# A nanobody against a RimI-like acetylase

The target was a ribosomal protein S18 acetylase RimI-like enzyme from Erwiniaceae. All structures and binding outcomes described here were predicted by computation, and none was measured.

Target sequence: MTLILREARQSDVSLLSELGVSTYTHHFKQYWTHREELDEFLKQEYSLQVIESSLTDPSAGWYVVETSFPIGFVKVIWRCSIPGTPLQGTLLKKLYLSEGSTGKNYGQLIFDEVAEMAKERGSDFLWLEVLKENTRARRFYERQGMTFIRDNFYNTATQNVTVHVLGMNL

Starting nanobody: QVQLQESGGGLVQPGGSLRLSCAASGSLTDAGFLGWYRQPPGKQREWVATIDIRDNIEYADSVKGRFAISRDNAKNTVYLQMNDLKPEDTAVYYCNAKSIGGESWGQGTQVTVSS

This is the structural model for those sequences.
């Protein structure tokens, strides 16, 4: 199957909202103690209005991942500082595939395409944040050549959250 | 996403001081990083200072010892005290909040340091 990353358009708003909610819930529901906090997070990240607005933002890139049909999506921020440092690069903000997409190398193909797009835009550094508890994702990114940079700490209303910042030179 | 609004900019002579404020529309207690950035005329935006949720503070080398970042969670406000200002500190200053779900920027406040 041929896999492509297609730049999202305003006609994709509903698709991205549905994919965002379904993929995040499938992969991350277990990390949320209170369902109400998860529901509010999903609204803030994937509501139709939020996605519509984000698609007009030139600092962000949204891509639909397709085979014969949409199977996931990617969001990047092209020039983004690592907090608390002078370092700046392309942030891989979101990379999510639907549960039914089983090919082991889809994630690698998508990651490689993101890295190439970042290089073409003049970026020399790619970075991301991954939940400390998500060891499977961390191992995947380390296999792509990413290395640990630092921990970042966040809160929700009821939870303390630690993420690992991983990065690589391009 | 919280909305951020900066204030306190203005014109000041070299060696002077200014205090910038950044009012948030909601709670700042869940922001992982609160910070200040600046964009000098004709240049790209650059990092100035950050305070994290554990009160760890970092400064850019160019402002260390002269600037102080602080926050007041009860007032949902971030501050930047700027002392011993130099012409090279002239810029639009932006407040930034970064949480697990996203990032918010203020609209900026102009600081001009000239004789």
């Amino acid at each position: 199957m041929t896999l492509i990353l297609r730049e999202a358009r305003q006609s994709d708003v509903s698709l991205l909202s549905e994919l965002g909610v379904s993929t995040y819930t499938h992969h991350f529901k277990q990390y949320w103690t209170h369902r109400e906090e998860l529901d509010e997070f999903l609204k803030q990240e994937y509501s139709l209005q939020v996605i519509e607005s984000s698609l007009t933002d030139p600092s962000a890139g949204w891509y639909v991942v397709e085979t014969s049909f949409p199977i996931g999506f990617v969001k990047v921020i092209w020039r983004c500082s690592i907090p608390g440092t002078p370092l700046q690069g392309t942030l891989l903000k979101k990379l999510y595939l639907s549960e039914g997409s089983t090919g082991k190398n889809y994630g690698q193909l998508i990651f490689d395409e993101v890295a190439e797009m970042a290089k073409e835009r003049g970026s020399d550094f790619l970075w991301l944040e991954v939940l400390k508890e998500n060891t499977r994702a961390r191992r995947f990114y380390e296999r792509q050549g990413m290395t640990f940079i630092r921990d970042n700490f966040y809160n929700t209303a009821t939870q303390n959250v630690t993420v690992h910042v991983l990065g690589m030179n391009l | 996403q919280v909305q951020l609004q900066e204030s306190g900019g203005g014109l000041v002579q070299p060696g002077g001081s200014l205090r910038l404020s950044c009012a948030a529309s909601g709670s700042l207690t869940d922001a992982g990083f609160l910070g200040w950035y600046r964009q000098p005329p004709g240049k790209q935006r650059e990092w100035v200072a950050t305070i994290d949720i554990r009160d760890n503070i970092e400064y850019a080398d160019s402002v260390k010892g002269r600037f102080a970042i602080s926050r007041d969670n009860a007032k949902n406000t971030v501050y930047l005290q700027m002392n011993d200002l130099k012409p090279e500190d002239t810029a639009v200053y932006y407040c930034n909040a970064k949480s697990i779900g996203g990032e918010s920027w203020g609209q900026g406040t102009q600081v001009t340091v000239s004789s």

Residues are numbered sequentially along each chain, without an antibody numbering scheme. The starting nanobody laid its framework residues Tyr37, Gln44 and Trp47 against the target loop running from Arg79 to Pro86. Its three variable loops, the CDRs, extended this footprint. Binder Thr50 and Lys98 rested on the same target loop, while Ile53, Arg54 and Ile100 covered the target strands carrying Phe153, Tyr154, Asn155 and Val161. Binder Phe33 spanned the two surfaces.

1. Ile100Leu, in CDR3, increased predicted affinity and became the baseline. Isoleucine had touched target Tyr154 and Val161, whereas leucine kept Tyr154 and reached Trp32 and Phe41. Moving the branch farther from the backbone probably improved the fit among these aromatic rings.

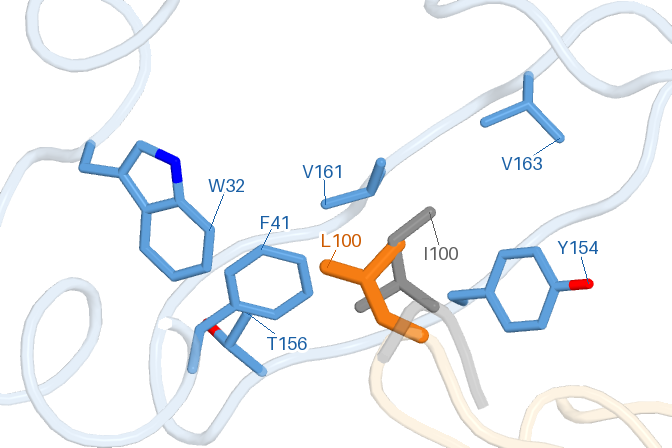
Ile100Leu, with the old side chain gray, the new one orange, and target residues including Trp32, Phe41 and Tyr154 blue. Each close-up shows one of several predicted models, with close polar atoms joined by dashes; the text follows the consensus of the predictions, so the two can differ.

2. Thr50Phe, in CDR2, decreased predicted affinity and was discarded. Threonine had formed a hydrogen bond to the backbone of target Gly84. Phenylalanine touched target Pro83, Gly84 and Arg150 but lacked a hydroxyl, and the broader contact apparently did not repay the lost bond.

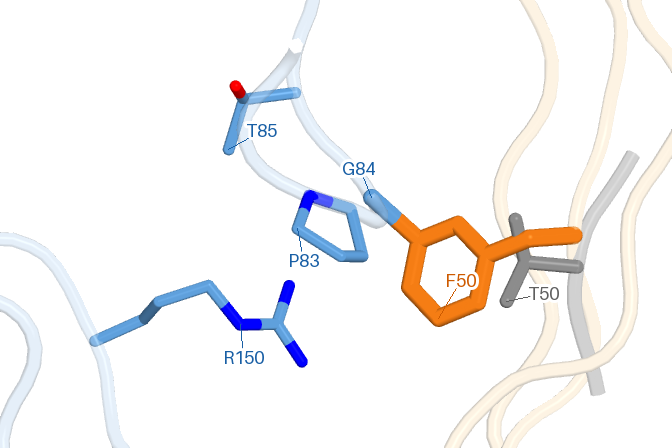
Thr50Phe beside target Pro83, Gly84 and Arg150.

3. Phe33Asp in CDR1 and Lys98Trp in CDR3 together caused a large decrease in predicted affinity, and the baseline stood. Both original residues had rested on target Pro83. The variant settled in a different pose, with Asp33 forming a salt bridge to target Arg143 and Trp98 lying against target Arg136, Ala137 and Phe140. It therefore revealed little about either substitution at the original site.

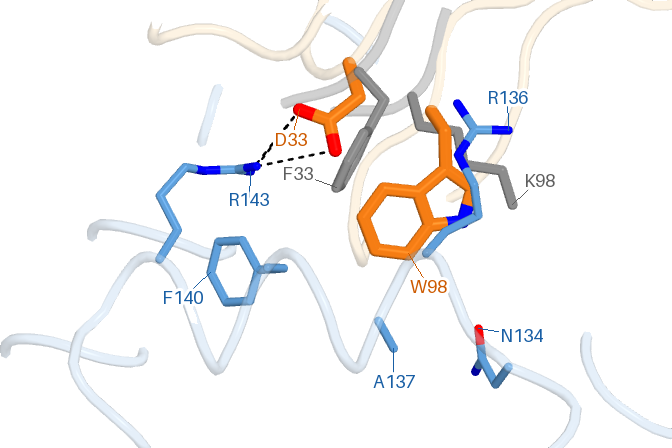
Phe33Asp and Lys98Trp near target Arg136, Phe140 and Arg143, with the old binder laid onto the new pose.

4. With Phe33Val and the CDR2 substitution Ile53Ser, predicted affinity stayed about level, and neither was kept. Val33 retained target Pro83 but no longer reached Asn152 or Tyr154. Ser53 exchanged packing along target Phe153 to Asn155 for a hydrogen bond to the Phe153 backbone, which may have offset the lost contacts.

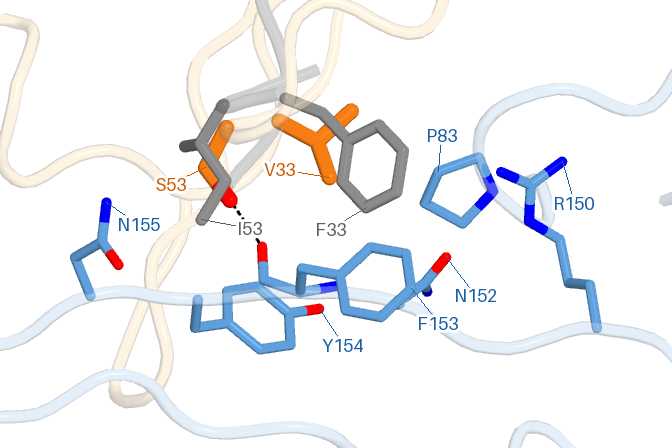
Phe33Val and Ile53Ser with target Pro83, Asn152, Phe153 and Tyr154.

5. Glu58Tyr in CDR2, combined with Lys98Trp, increased predicted affinity, and both entered the baseline. Position 58 gave up a salt bridge to target Arg150 and lay against Gly84 instead. Where Lys98 had met only target Pro83, tryptophan also reached Cys80, Leu91, Trp127 and Tyr154, with a hydrogen bond to the last. A broad indole ring plausibly suited this largely hydrophobic patch, although the variant did not separate the two substitutions.

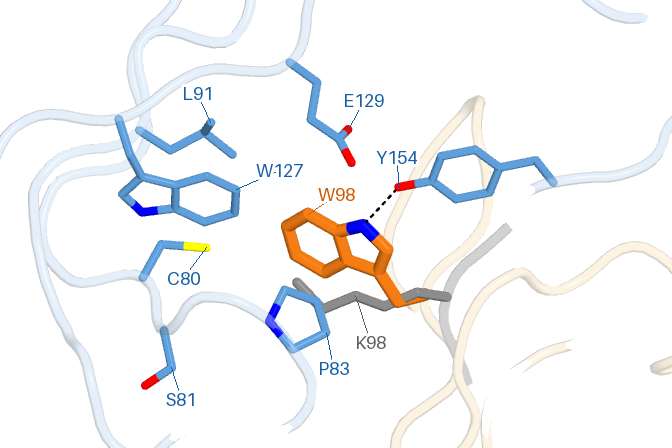
Lys98Trp among target Cys80, Pro83, Leu91, Trp127 and Tyr154.

6. Trp98Asp, Leu100Met and Gly101Pro, all in CDR3, sharply decreased predicted affinity and were dropped. In the baseline, Trp98 and Leu100 had supplied hydrophobic packing, while Gly101 grazed target Phe41 and Glu45. The variant could not be placed reliably on the target. A charge in the tryptophan site or a proline constraining the loop could have been responsible.

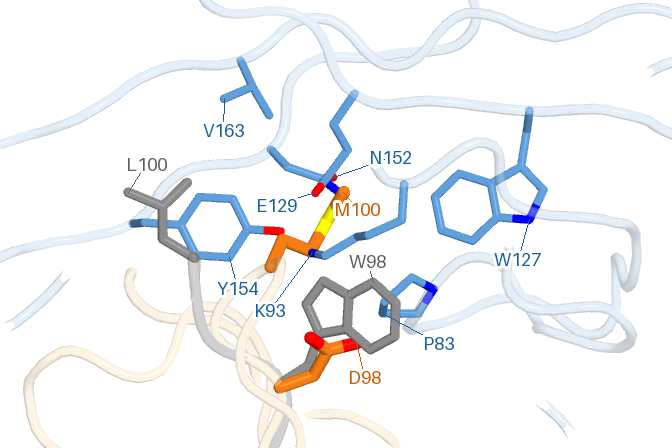
Trp98Asp and Leu100Met laid onto the earlier pose, near target Pro83, Trp127 and Tyr154.

7. Ile53Val, Tyr58Val and Leu100Ile brought a large decrease in predicted affinity, leaving the baseline as it was. The original residues had touched, respectively, the target strand around Phe153, the loop at Gly84 and the patch around Phe41. No dependable pose emerged for the variant, so a cumulative loss of packing was only a possible explanation.

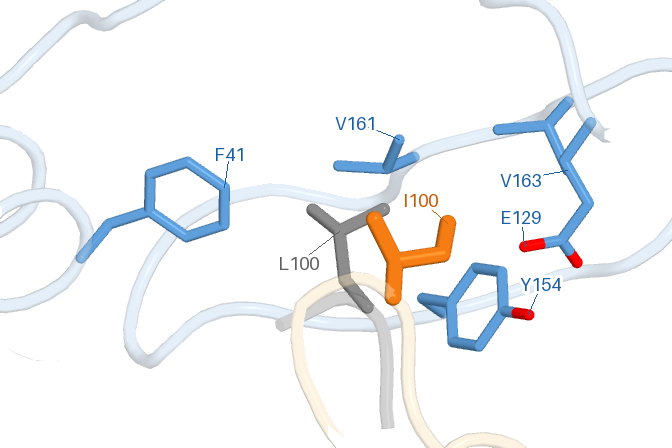
Leu100Ile laid onto the earlier pose, near target Phe41, Tyr154 and Val161.

8. Thr29Phe, Asp30Gly and Phe33Asp, all in CDR1, greatly increased predicted affinity and were carried forward. Asp33 stayed against target Pro83 and formed a salt bridge with Arg150. The backbones of binder Gly30 and Ala31 gained hydrogen bonds to target Asn155, while Phe29 found no consistent partner and Trp98 lost its hold on target Tyr154. Charge pairing and a closer backbone fit were plausible contributors, but neither was isolated. Asp33 and Trp98 had also appeared together in variant 3, so their effect seemed to depend on the surrounding residues.

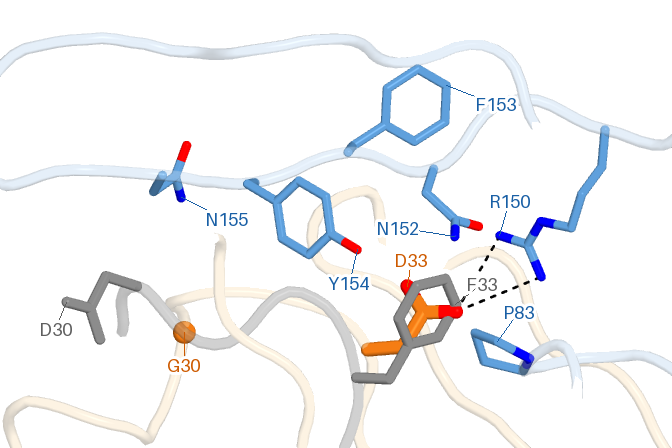
Phe33Asp and Asp30Gly with target Pro83, Arg150 and Asn155.

9. The reversion Tyr58Glu strongly decreased predicted affinity, so tyrosine stayed. Glutamate still touched target Gly84 but did not recover its earlier salt bridge to Arg150. With binder Asp33 now serving that arginine, a second acid nearby may have been unfavorable. Elsewhere, binder Phe29 gained contacts with target Trp32, Glu37 and Glu40, Gly30 lost its bond to target Asn155, and Leu100 left target Trp32.

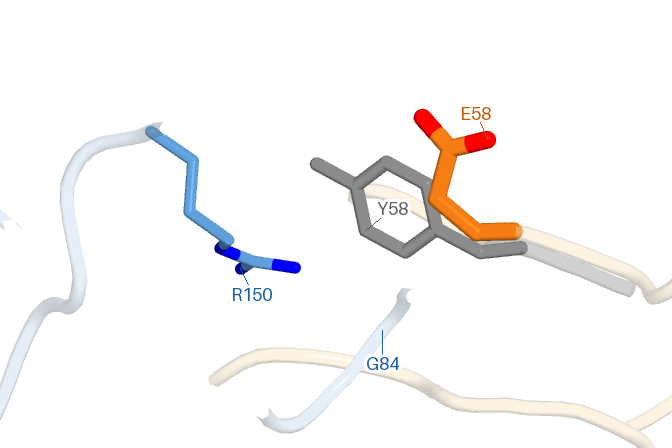
Tyr58Glu beside target Gly84 and Arg150.

10. Ala31Ile in CDR1, with Ser99Thr and Glu103Gln in CDR3, left predicted affinity essentially unchanged and was not adopted. Residue 31 kept its backbone hydrogen bond to target Asn155, while residues 99 and 103 still only brushed target Tyr154 and Cys80, respectively. The shifts at binder Phe29, Gly30 and Leu100 seen in variant 9 recurred, suggesting that they did not by themselves explain that earlier decrease.

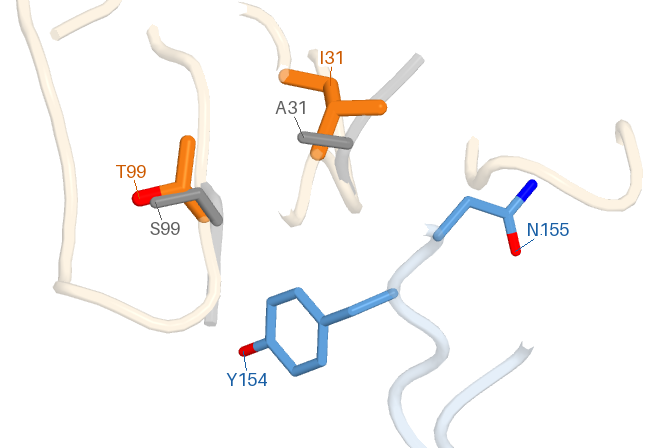
Ala31Ile and Ser99Thr beside target Tyr154 and Asn155.

11. With Gly30Ala alone, predicted affinity decreased steeply, and glycine was retained. The backbone hydrogen bond to target Asn155 gave way to glancing contacts along Tyr154 to Thr156. New interactions, including a salt bridge from binder Asp52 to target Arg150, did not compensate. Because variant 10 had lost the same hydrogen bond without penalty, the likelier cause was crowding by the methyl group or the loss of a backbone shape accessible to glycine.

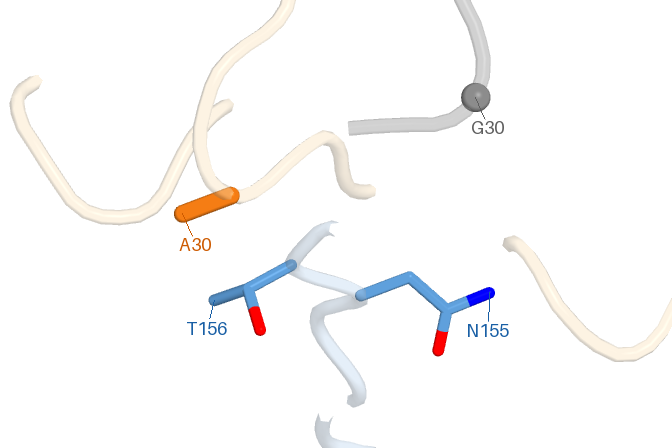
Gly30Ala near target Asn155 and Thr156, with the old binder laid onto the new pose.

12. Ala31Ile and Ser99Thr, this time as a pair, made no appreciable difference to predicted affinity, and the baseline remained. Ile31 preserved the backbone bond to target Asn155, and Thr99 stayed at the edge of target Tyr154. Neither side chain appeared to carry much of the interface.

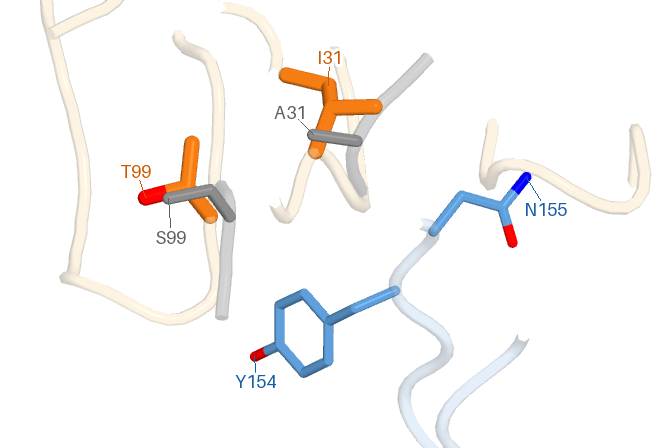
Ala31Ile and Ser99Thr with target Tyr154 and Asn155.

13. Pairing Ala31Ile with Ile53Val held predicted affinity about steady, and neither was retained. The shorter Val53 lost target Tyr154 but still lay on Phe153 and Asn155, and the backbone bond from binder residue 31 survived. The strand apparently tolerated somewhat less side-chain coverage.

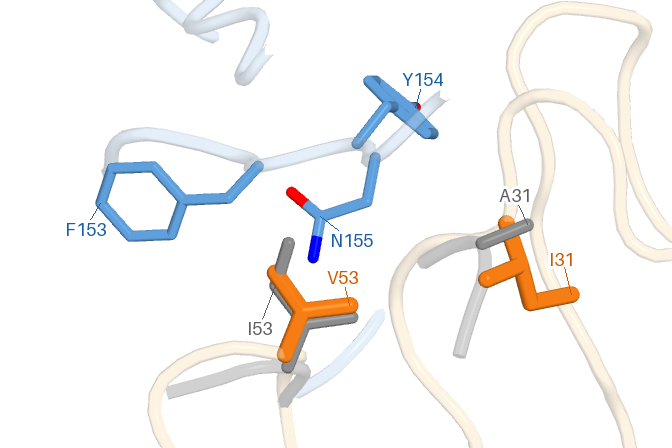
Ile53Val and Ala31Ile along target Phe153, Tyr154 and Asn155.

14. When Ala31Ile, Ile53Val and Ser99Thr were combined, predicted affinity was again comparable and the baseline was kept. The contacts matched those of variant 13, with Thr99 scarcely reaching target Tyr154. Combining these substitutions exposed no cooperative benefit.

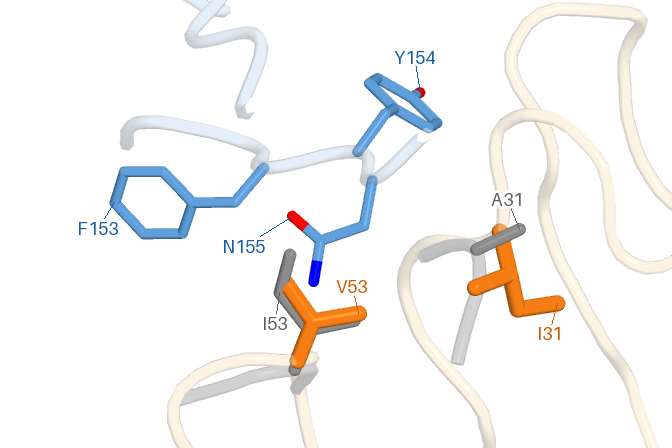
Ile53Val and Ala31Ile near target Phe153, Tyr154 and Asn155.

15. Ile53Val on its own had little effect on predicted affinity, and isoleucine remained. Valine kept only target Phe153, so its contacts with Tyr154 and Asn155 seemed dispensable. This pointed toward the other substitutions as the cause of the decrease in variant 7, although CDR1 had changed since then.

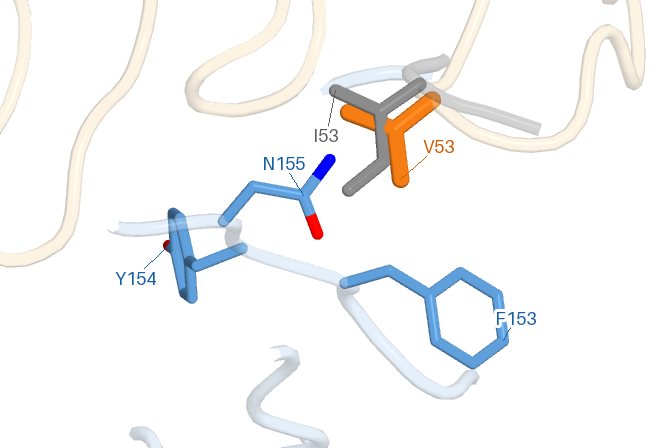
Ile53Val beside target Phe153, Tyr154 and Asn155.

16. Gly32Pro in CDR1 and Ser99Arg in CDR3 produced a large decrease in predicted affinity and were rejected. Both original residues had lightly touched the target around Tyr154, and neither replacement made a lasting contact. Binder Gly30 and Ala31 both lost their bonds to target Asn155, and Asp33 lost contact with target Pro83. Proline may have distorted CDR1, though a contribution from the bulky arginine could not be excluded.

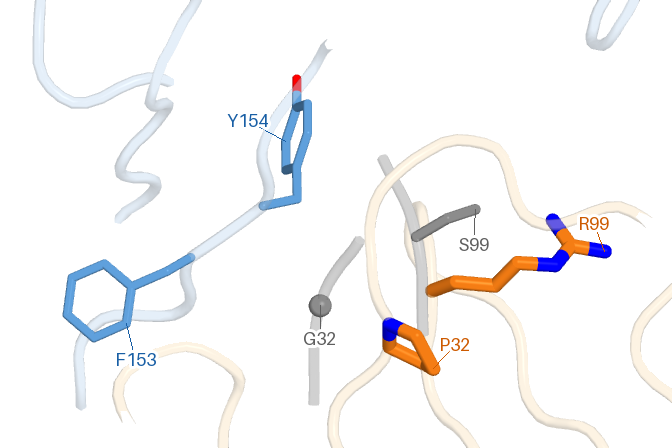
Gly32Pro and Ser99Arg near target Phe153 and Tyr154.

The best design was variant 8, which carried Thr29Phe, Asp30Gly, Phe33Asp, Glu58Tyr, Lys98Trp and Ile100Leu. Its predicted affinity was far above that of the starting nanobody, and its interface was modelled with confidence.

Final nanobody: QVQLQESGGGLVQPGGSLRLSCAASGSLFGAGDLGWYRQPPGKQREWVATIDIRDNIYYADSVKGRFAISRDNAKNTVYLQMNDLKPEDTAVYYCNAWSLGGESWGQGTQVTVSS

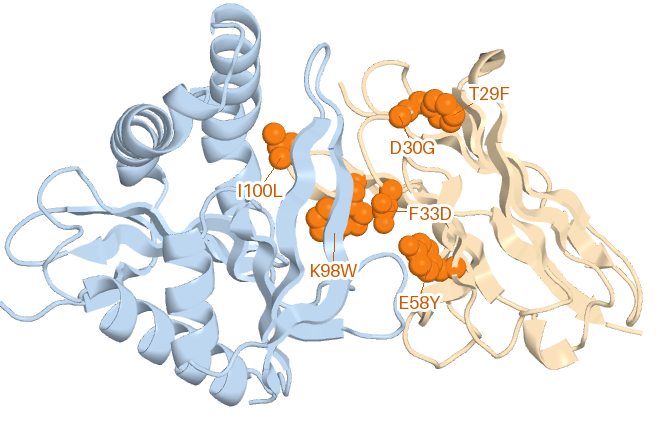
The final complex, with the target pale blue, the binder pale orange and side chains that differ from the start as orange spheres.

For this target, the predictions favored hydrophobic anchors in CDR3: tryptophan at 98 against target Cys80, Pro83, Leu91 and Trp127, and leucine at 100 among target Trp32, Phe41 and Tyr154. In CDR1 they favored glycine at 30, a backbone able to pair with target Asn155, and aspartate at 33 facing target Arg150, provided that position 58 held tyrosine rather than glutamate. Single substitutions supported Gly30, Tyr58 and Leu100, whereas the evidence for Asp33 and Trp98 came only from combinations. Binder Tyr37, Gln44 and Trp47, which were never varied, held the target's Arg79 to Pro86 loop together with the small, hydrogen-bonding Thr50.

Binder positions 31, 53, 99 and 103 accepted modest changes without predicted gain. The predictions argued against an aromatic ring at 50, a second acid at 58 and even a methyl group at 30. Less certainly, because these came with other substitutions, they also disfavored aspartate at 98, arginine at 99 and proline at 32 or 101.